# Fitting a helical minibinder to a Microbacterium endonuclease domain protein

How does a small helical protein hold on to a surface that is both oily and charged? This site, on an endonuclease domain-containing protein from Microbacterium, mixes nonpolar helix faces with charged side chains and loops that expose their backbone. A binder must cover the hydrocarbon without leaving polar groups stranded.

Target sequence: MDPVSALFLCAREFVSVPMVVALDALLTSSDAYPGLRTGRPVATIETIDRRLTRWGRFPGCGRVREALPLARLGVESPKETETRLLLRSFGLPEPAIQHLVSVDGHFLARVDLAYPECRIAIEYEGDGHRTDRDQWRIDIRRQRDLEDHGWLVIRVTELDLRDGGAALAARVRRALTVRHGIRG

Starting binder, 93 residues: QKYDDYNEFLVPAFGYAAEKSPTLGKLGKLFEPLNLKRALKDSKYSKKTKEKYQKKLDKLPDKYKNLSEEELDEKIDKIFEKILKRNEERRKR

In silico complex, binder last:
Amino acid sequence: MDPVSALFLCAREFVSVPMVVALDALLTSSDAYPGLRTGRPVATIETIDRRLTRWGRFPGCGRVREALPLARLGVESPKETETRLLLRSFGLPEPAIQHLVSVDGHFLARVDLAYPECRIAIEYEGDGHRTDRDQWRIDIRRQRDLEDHGWLVIRVTELDLRDGGAALAARVRRALTVRHGIRG
Amino acid sequence: QKYDDYNEFLVPAFGYAAEKSPTLGKLGKLFEPLNLKRALKDSKYSKKTKEKYQKKLDKLPDKYKNLSEEELDEKIDKIFEKILKRNEERRKR
């Protein structure tokens, strides 16, 4: 059985955000997404939509239909999806996904979520970064490079998400307000 | 075995959904060791990648990591069959 059919069989078990996480996992072509690294992307928005039509009414089909417009390409983890949707739930603009930062035509960094017009990067920090010194040094240098070029880097932790996200959303909103004035 | 080859892409989503769904949580707990055990046998993965996968497998609870691939497949199939039966019963009520 293919992964889209497996998702549809389980559709009633998913609530809203987990369903978008599942759809993003099927749509991404990124080899950085957790799990096995072959056969991506598993599906396209078009093929999922055609499958919904072919299956008709089934338990949970409404949850798939409601989630599909919120699904995005190129996502690299469930936490990126969760963070993106959390920011939207507080009325913030949808951030750009896996944004490539360039300075004068030169690649600087690729960031998880961004508001490029305001030079704000939002990145989920998992516990693995705290325990891998080589990765930690790479992360510090990368953040410094971004900051040297006017980017604000907001690091998101599991605690930020578990607490409901109000403090994170307030930080992002303040940053957007300040930097919109700088841009303008 | 009819569900196992295609659910490797949904394991992160099953794990993410586990808090709100015991059924999806069980699926994720069974698919993770199954996918790791298969990857360790797959020639397409490098030795370094397999060492990383072995470390992940070793960290899993003994309850799940010590099951054979056949036992894992049977448990997964039973969960999907239960889902299908539950869906059919709801249509009849």
């Amino acid at each position: 059985m293919d992964p889209v059919s497996a998702l549809f069989l389980c559709a009633r078990e998913f609530v809203s955000v987990p369903m978008v996480v599942a759809l993003d996992a099927l749509l991404t072509s990124s080899d950085a997404y957790p799990g096995l690294r072959t056969g991506r992307p598993v599906a396209t928005i078009e093929t999922i939509d055609r499958r919904l039509t072919r299956w008709g009414r089934f338990p949970g089909c409404g949850r798939v239909r409601e989630a599909l417009p919120l699904a995005r390409l190129g996502v690299e983890s469930p936490k990126e999806t969760e963070t993106r949707l959390l920011l939207r739930s507080f009325g913030l603009p949808e951030p750009a996904i896996q944004h490539l930062v360039s300075v004068d035509g030169h690649f600087l960094a690729r960031v998880d979520l961004a508001y490029p017009e305001c030079r704000i990067a939002i990145e989920y920090e998992g516990d693995g970064h705290r325990t891998d010194r080589d990765q930690w040094r790479i992360d510090i240098r990368r953040q410094r490079d971004l900051e040297d070029h006017g980017w604000l880097v907001i690091r998101v932790t599991e605690l930020d998400l578990r607490d409901g996200g109000a403090a994170l959303a307030a930080r992002v909103r303040r940053a957007l307000t300040v930097r919109h004035g700088i841009r303008g | 075995q009819k569900y196992d080859d295609y659910n490797e892409f949904l394991v992160p989503a099953f794990g993410y959904a586990a808090e709100k769904s015991p059924t999806l949580g069980k699926l994720g707990k069974l698919f993770e060791p199954l996918n790791l055990k298969r990857a360790l046998k797959d020639s397409k993965y490098s030795k370094k990648t397999k060492e990383k996968y072995q470390k992940k497998l070793d960290k899993l609870p003994d309850k799940y990591k010590n099951l054979s691939e056949e036992e894992l497949d049977e448990k997964i199939d039973k969960i999907f069959e239960k889902i299908l039966k539950r869906n059919e019963e709801r249509r009849k009520r």

All structures and changes in binding described here are computed, and none is measured. Each variant is compared with the parent, the best design up to that point.

## N7I

What happens when the binder's Asn7, in helix 1, becomes isoleucine? Predicted binding is essentially unchanged. Asn7 has no lasting contact, while Ile7 rests against the target's Ala6. That small nonpolar contact apparently adds little, and the parent stays.

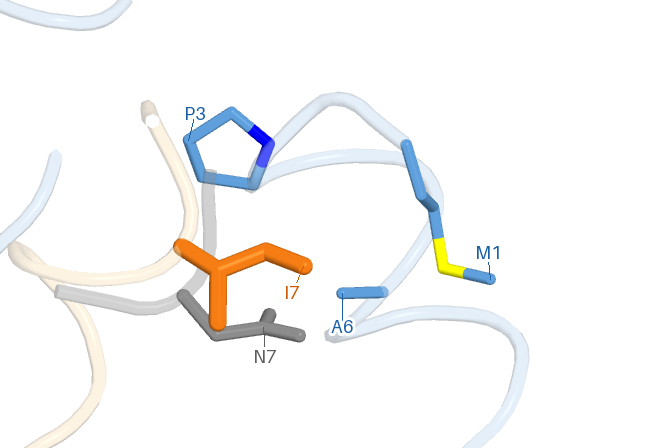
N7I near the target's Met1, Pro3 and Ala6, with the old side chain gray, the new one orange and target residues blue. In every panel, a dashed line is a polar contact in that particular model; the description keeps to bonds found in a majority of the models.

## Y6F

How does Y6F, which removes a hydroxyl from helix 1, fare? It comes out behind in the prediction. Tyr6 lies against the target's Met1, Asp2 and Pro3, whereas Phe6 meets Ala6 instead, and the binder's Phe9 loses the target's Arg40. A wholly nonpolar ring may be a poorer match for the target's partly polar N-terminus. Tyr6 stays.

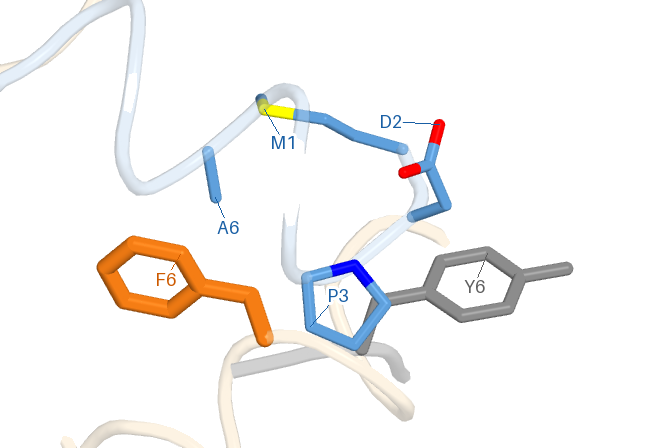
Y6F with the target's Met1, Asp2, Pro3 and Ala6.

## F9Y and K20Y

What do two new tyrosines in helix 1, F9Y and K20Y, do? Predicted binding is improved. Like Phe9, Tyr9 lies against the target's Thr38, Arg40 and Val42; it gives up Gly39 but hydrogen bonds to both the side chain and backbone of Thr38. Tyr20 keeps the lysine's contact with the target's Val15 and adds Pro18.

A hydroxyl suits an exposed loop, and a ring suits a proline surface, but the credit cannot be divided. Both mutations pass into the new parent.

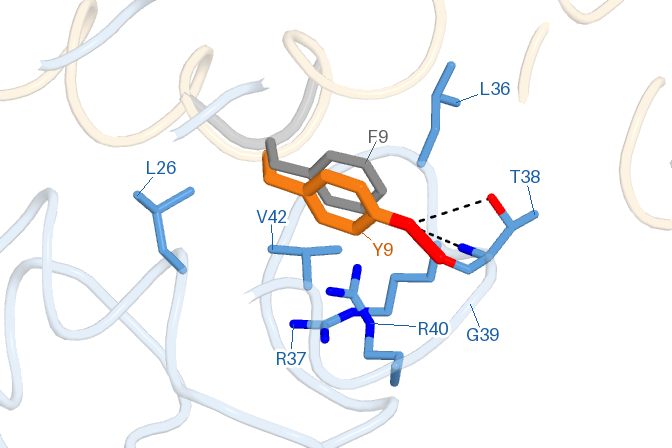
F9Y beside the target's loop from Leu36 to Val42.

## E8Q

Does removing a negative charge from helix 1 with E8Q matter? The variant is about level with the parent by the score. Glu8 leans on the target's Leu36, while Gln8 moves to Thr38. The binder's Asn35 and Ala39 pick up Leu36, and its Tyr6 loses the target's Pro3. These exchanges seem to cancel, and Glu8 remains.

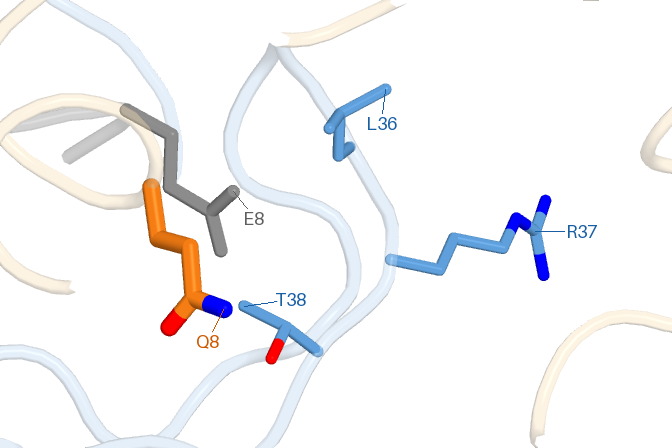
E8Q with the target's Leu36, Arg37 and Thr38.

## L10R

What follows from L10R, an arginine in helix 1? The variant is far less likely to bind, by the model. Leu10 nestles among the target's Pro3, Leu7 and Leu26, and with Arg10 the binder cannot be placed reliably. Burying a long, charged side chain among hydrocarbons is the probable cost. Leucine stays.

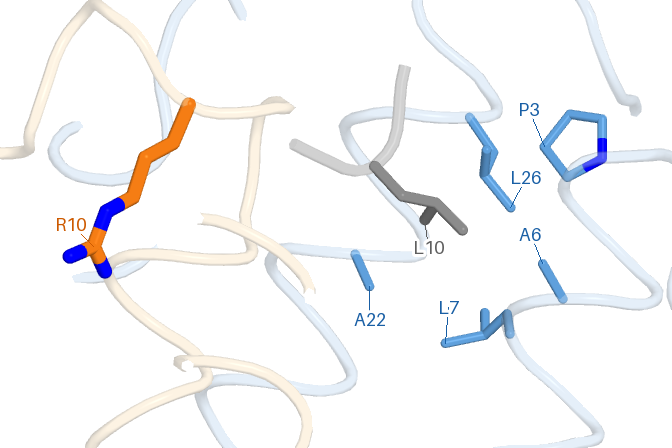
L10R laid onto the parent's pose, near the target's Pro3, Leu7 and Leu26.

## Y6K

How does lysine compare with tyrosine at the binder's position 6? Y6K comes out far ahead in the prediction. Tyr6 touches the target's Asp2 and Pro3, and Lys6 touches Pro3 and Val42. The binder's Asp4 and Asn7 now hydrogen bond to the backbone of the target's Met1, and Asn7 also meets Pro3.

No salt bridge to the target's Asp2 appears. A slender, flexible side chain may instead let the two N-terminal segments settle together in a way neither ring allows. This variant becomes the parent.

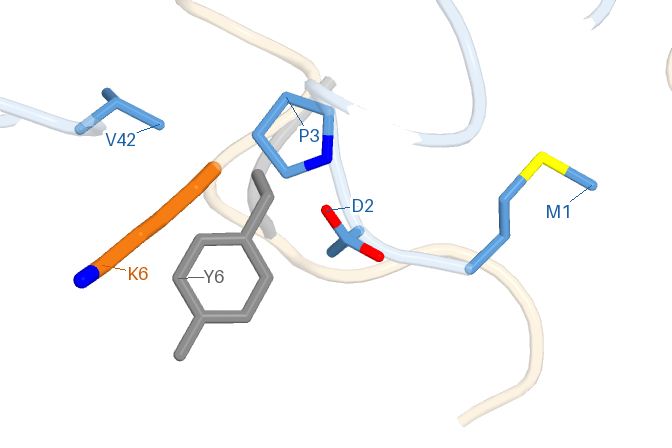
Y6K with the target's Met1, Asp2, Pro3 and Val42.

## A13P and E19K

What is the result of pairing A13P with E19K, both in helix 1? The predicted effect is strongly negative. Ala13 fits against the target's Val21 and Ala22, but Pro13 sits by Ala25 and Leu26 in a displaced binder whose residues 2 to 4 lose the target's Met1. Neither Glu19 nor Lys19 holds a contact. This pair alone cannot assign blame, and neither mutation is kept.

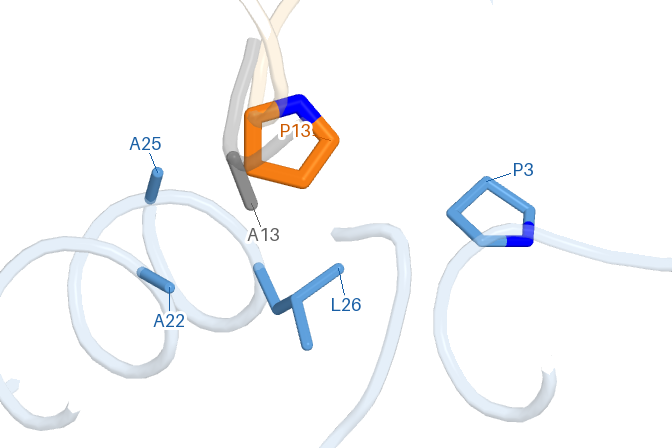
A13P near the target's Ala22, Ala25 and Leu26, with the parent laid onto the new pose.

## K6I and L84E

How does the binder respond to K6I in helix 1 with L84E in helix 5? Predicted binding is greatly reduced. Ile6 trades the lysine's hold on the target's Pro3 and Val42 for a graze of Met1, and the binder's Asp4 and Asn7 lose their hydrogen bonds to Met1. Glu84 lies against the target's Leu9, which Leu84 only brushes. The losses suggest trouble around position 6, though the mutations are not separated here. The parent stands.

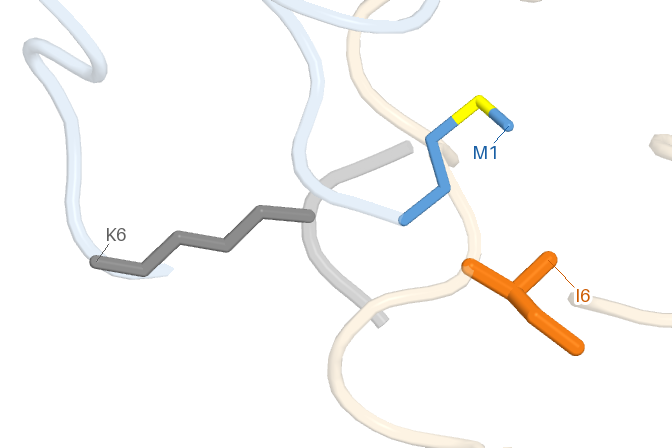
K6I beside the target's Met1, with the parent laid onto the new pose.

## K6I and E8Q

What if K6I is combined with E8Q instead? The variant is inferior by the score. Ile6 touches the target's Met1, Asp2 and Pro3 but not Val42, and the binder's Asp4 again loses its bond to Met1. Gln8 moves to the target's Arg37, giving up Glu8's contacts with Gly35 and Leu36, including a hydrogen bond to the Leu36 backbone.

Since E8Q makes little difference in an earlier parent, the stiff, branched isoleucine is the likelier cause, though it is never tested alone. Both mutations are dropped.

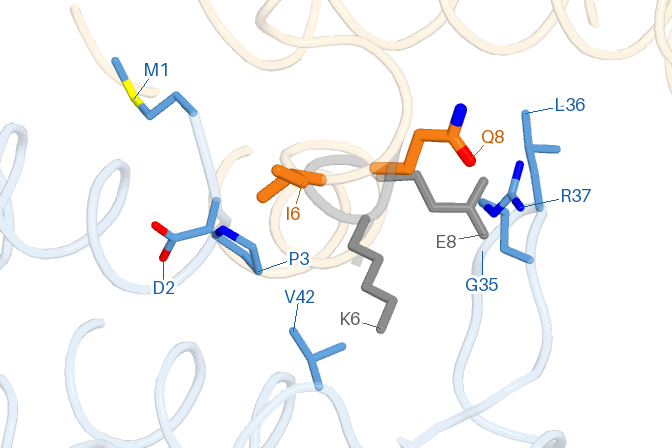
K6I and E8Q with the target's Met1 to Pro3, Gly35 to Arg37, and Val42.

## E8Q and A13P

Where does E8Q together with A13P leave the design? It falls far behind in the prediction. No dependable pose emerges to replace the one in which Glu8 meets the target's Gly35 and Leu36, and Ala13 its Val21 and Ala22. Proline lacks the amide hydrogen a helix needs, which makes it the stronger suspect. The parent is retained.

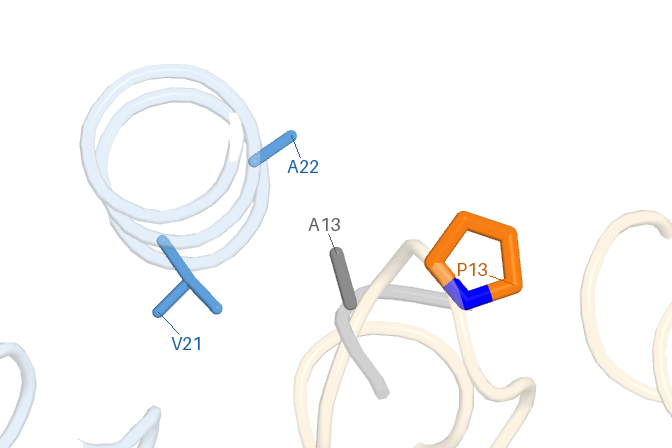
A13P laid onto the parent's pose, by the target's Val21 and Ala22.

## E19K

What does the charge reversal E19K do by itself? The binder is much less likely to bind, by the model. Neither side chain steadily touches the target, yet the binder shifts: its residues 2 to 4 leave the target's Met1, and its Val11 and Phe14 move onto Pro3. Contacts at position 19 do not explain this; longer-range electrostatics or an effect on the binder's own fold might. Glu19 stays.

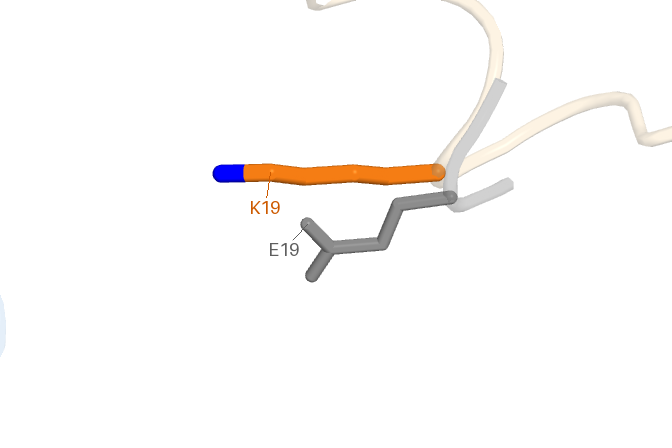
E19K with the parent laid onto the new pose and no target residue close enough to draw.

## A13P

And what does A13P do alone? Predicted binding is sharply reduced. Pro13 keeps the target's Ala22 but exchanges Val21 for Leu26, and the binder slides, losing the hold of its residues 2 to 4 on the target's Met1. Proline probably distorts helix 1 where alanine allows a close fit. Either A13P or E19K is thus enough for a large predicted loss, and Ala13 stays.

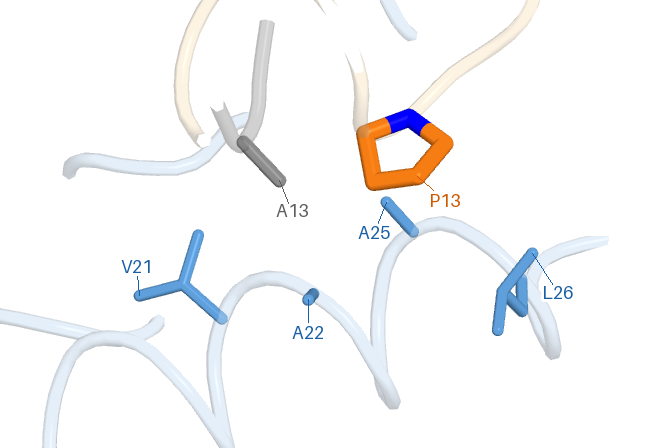
A13P with the target's Val21, Ala22, Ala25 and Leu26.

## E8Q and E19K

How do E8Q and E19K behave together, with their combined shift toward positive charge? The variant is far inferior by the score. Gln8 only skims the target's Gly35, without Glu8's bond to Leu36, and Lys19 again has no steady partner. The binder moves and loses contacts with the target's Met1, much as with E19K alone, so that mutation can account for the result. Neither is adopted.

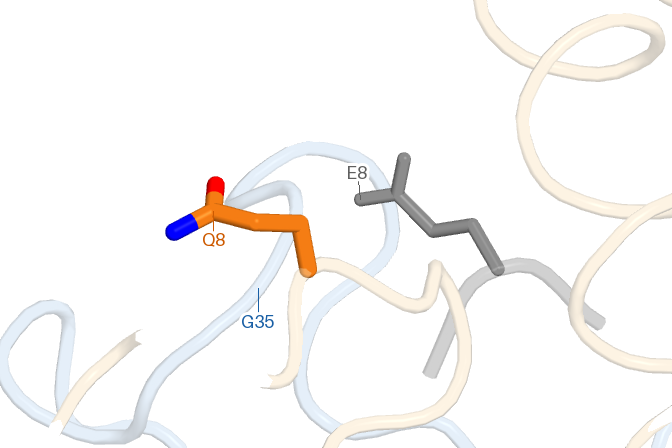
E8Q near the target's Gly35, with the parent laid onto the new pose.

## A13P and F14L

What comes of A13P with a smaller neighbor in helix 1, F14L? The predicted effect is heavily negative. In a shifted pose, Pro13 meets the target's Ala25, Leu26 and Val42. The binder's Phe14 lies against the target's Cys10 and Phe14, whereas Leu14 meets Pro3, Ala22 and Leu26. The binder's Lys2 gains a salt bridge to the target's Asp112 but loses Met1. Proline alone causes a similar loss, so leucine's own effect is unknown. The parent stays.

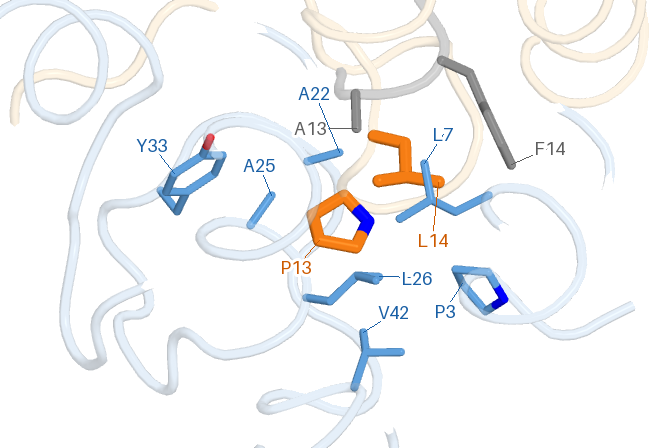
A13P and F14L near the target's Pro3, Ala22, Ala25, Leu26 and Val42, with the parent laid onto the new pose.

## D73E

Does lengthening an acid in helix 5 with D73E make a difference? Predicted binding is about the same. Neither Asp73 nor Glu73 keeps a contact with the target, and the charge is conserved, so the interface has little to respond to. Asp73 remains.

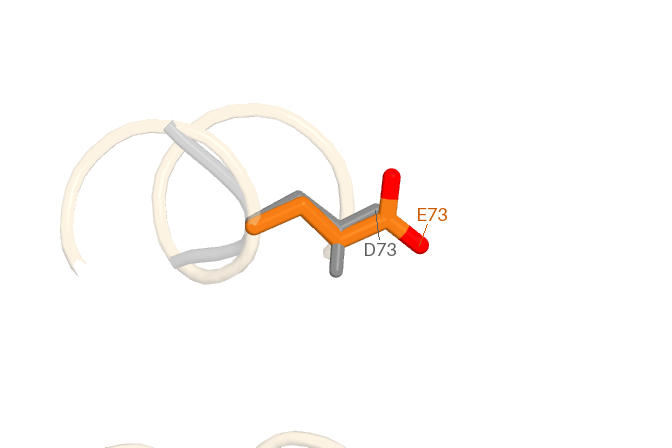
D73E, with no target residue near enough to draw.

## L84E

What is the effect of L84E on its own? It comes out roughly even in the prediction. Leu84 only brushes the target's Leu9, and Glu84 has no lasting contact, so this edge position seems to tolerate a charge. That points to K6I, alone or in combination, as the source of their joint loss. Leu84 is kept.

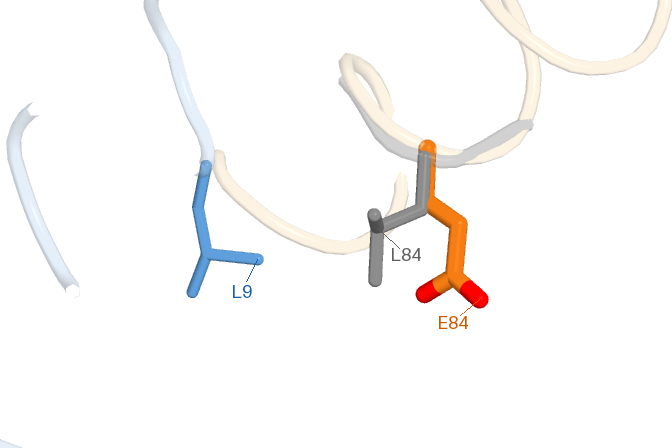
L84E beside the target's Leu9.

## S21Y

How does S21Y, in the loop after helix 1, turn out? Predicted binding is much reduced. Ser21 hydrogen bonds to the target's Glu13, while Tyr21 only lies against Glu13 and Val15. The binder's Thr23 loses the target's Glu13 and its Leu27 loses Cys10, though its Arg90 gains a salt bridge to Glu13. The ring probably crowds a turn that serine fits neatly. Ser21 stays.

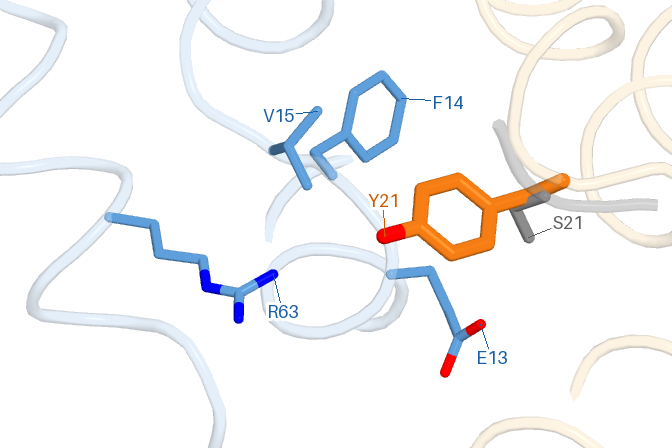
S21Y with the target's Glu13, Phe14, Val15 and Arg63.

## The resulting design

The best design carries Y6K, F9Y and K20Y. It is far ahead of the starting binder in the prediction, and its interface is modelled with confidence.

Final sequence: QKYDDKNEYLVPAFGYAAEYSPTLGKLGKLFEPLNLKRALKDSKYSKKTKEKYQKKLDKLPDKYKNLSEEELDEKIDKIFEKILKRNEERRKR

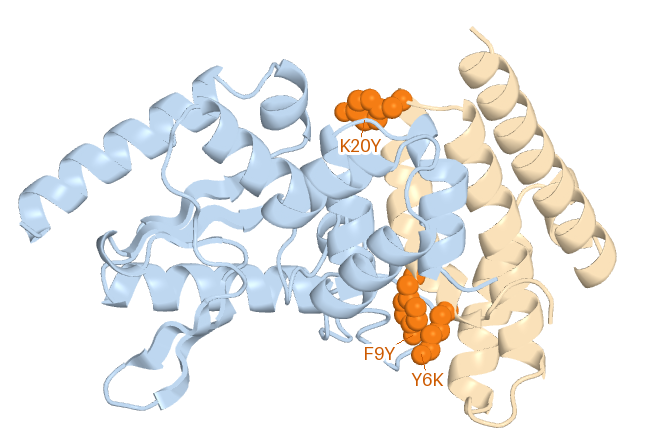
The whole complex, with the target pale blue, the binder pale orange and the side chains changed by Y6K, F9Y and K20Y as orange spheres.

## What this target asks of a binder

The predictions favor an unbroken helix 1 with a nonpolar center: Leu10 against the target's Pro3 and Leu26, and a small Ala13 against its Val21 and Ala22. The binder's Phe14 covers the target's Cys10 and Phe14, and its Tyr16 spans Pro18 and Val21 and bonds to Glu82, although neither position is tested in isolation.

Around that center, the model prefers side chains that combine hydrocarbon with a polar tip. Lysine at binder position 6 accompanies extra hydrogen bonds to the target's Met1. Tyrosines at 9 and 20, favored as a pair, engage the target's Thr38 loop and its Val15 and Pro18. The target's Glu13 is met by a small hydrogen-bonding Ser21 and by a salt bridge from the binder's Arg86.

The predictions disfavor arginine at binder position 10, proline at 13, tyrosine at 21, rings and probably isoleucine at 6, and lysine in place of Glu19, even though that residue has no steady contact. The single mutations tried at 7, 8, 73 and 84 leave predicted binding about where it is.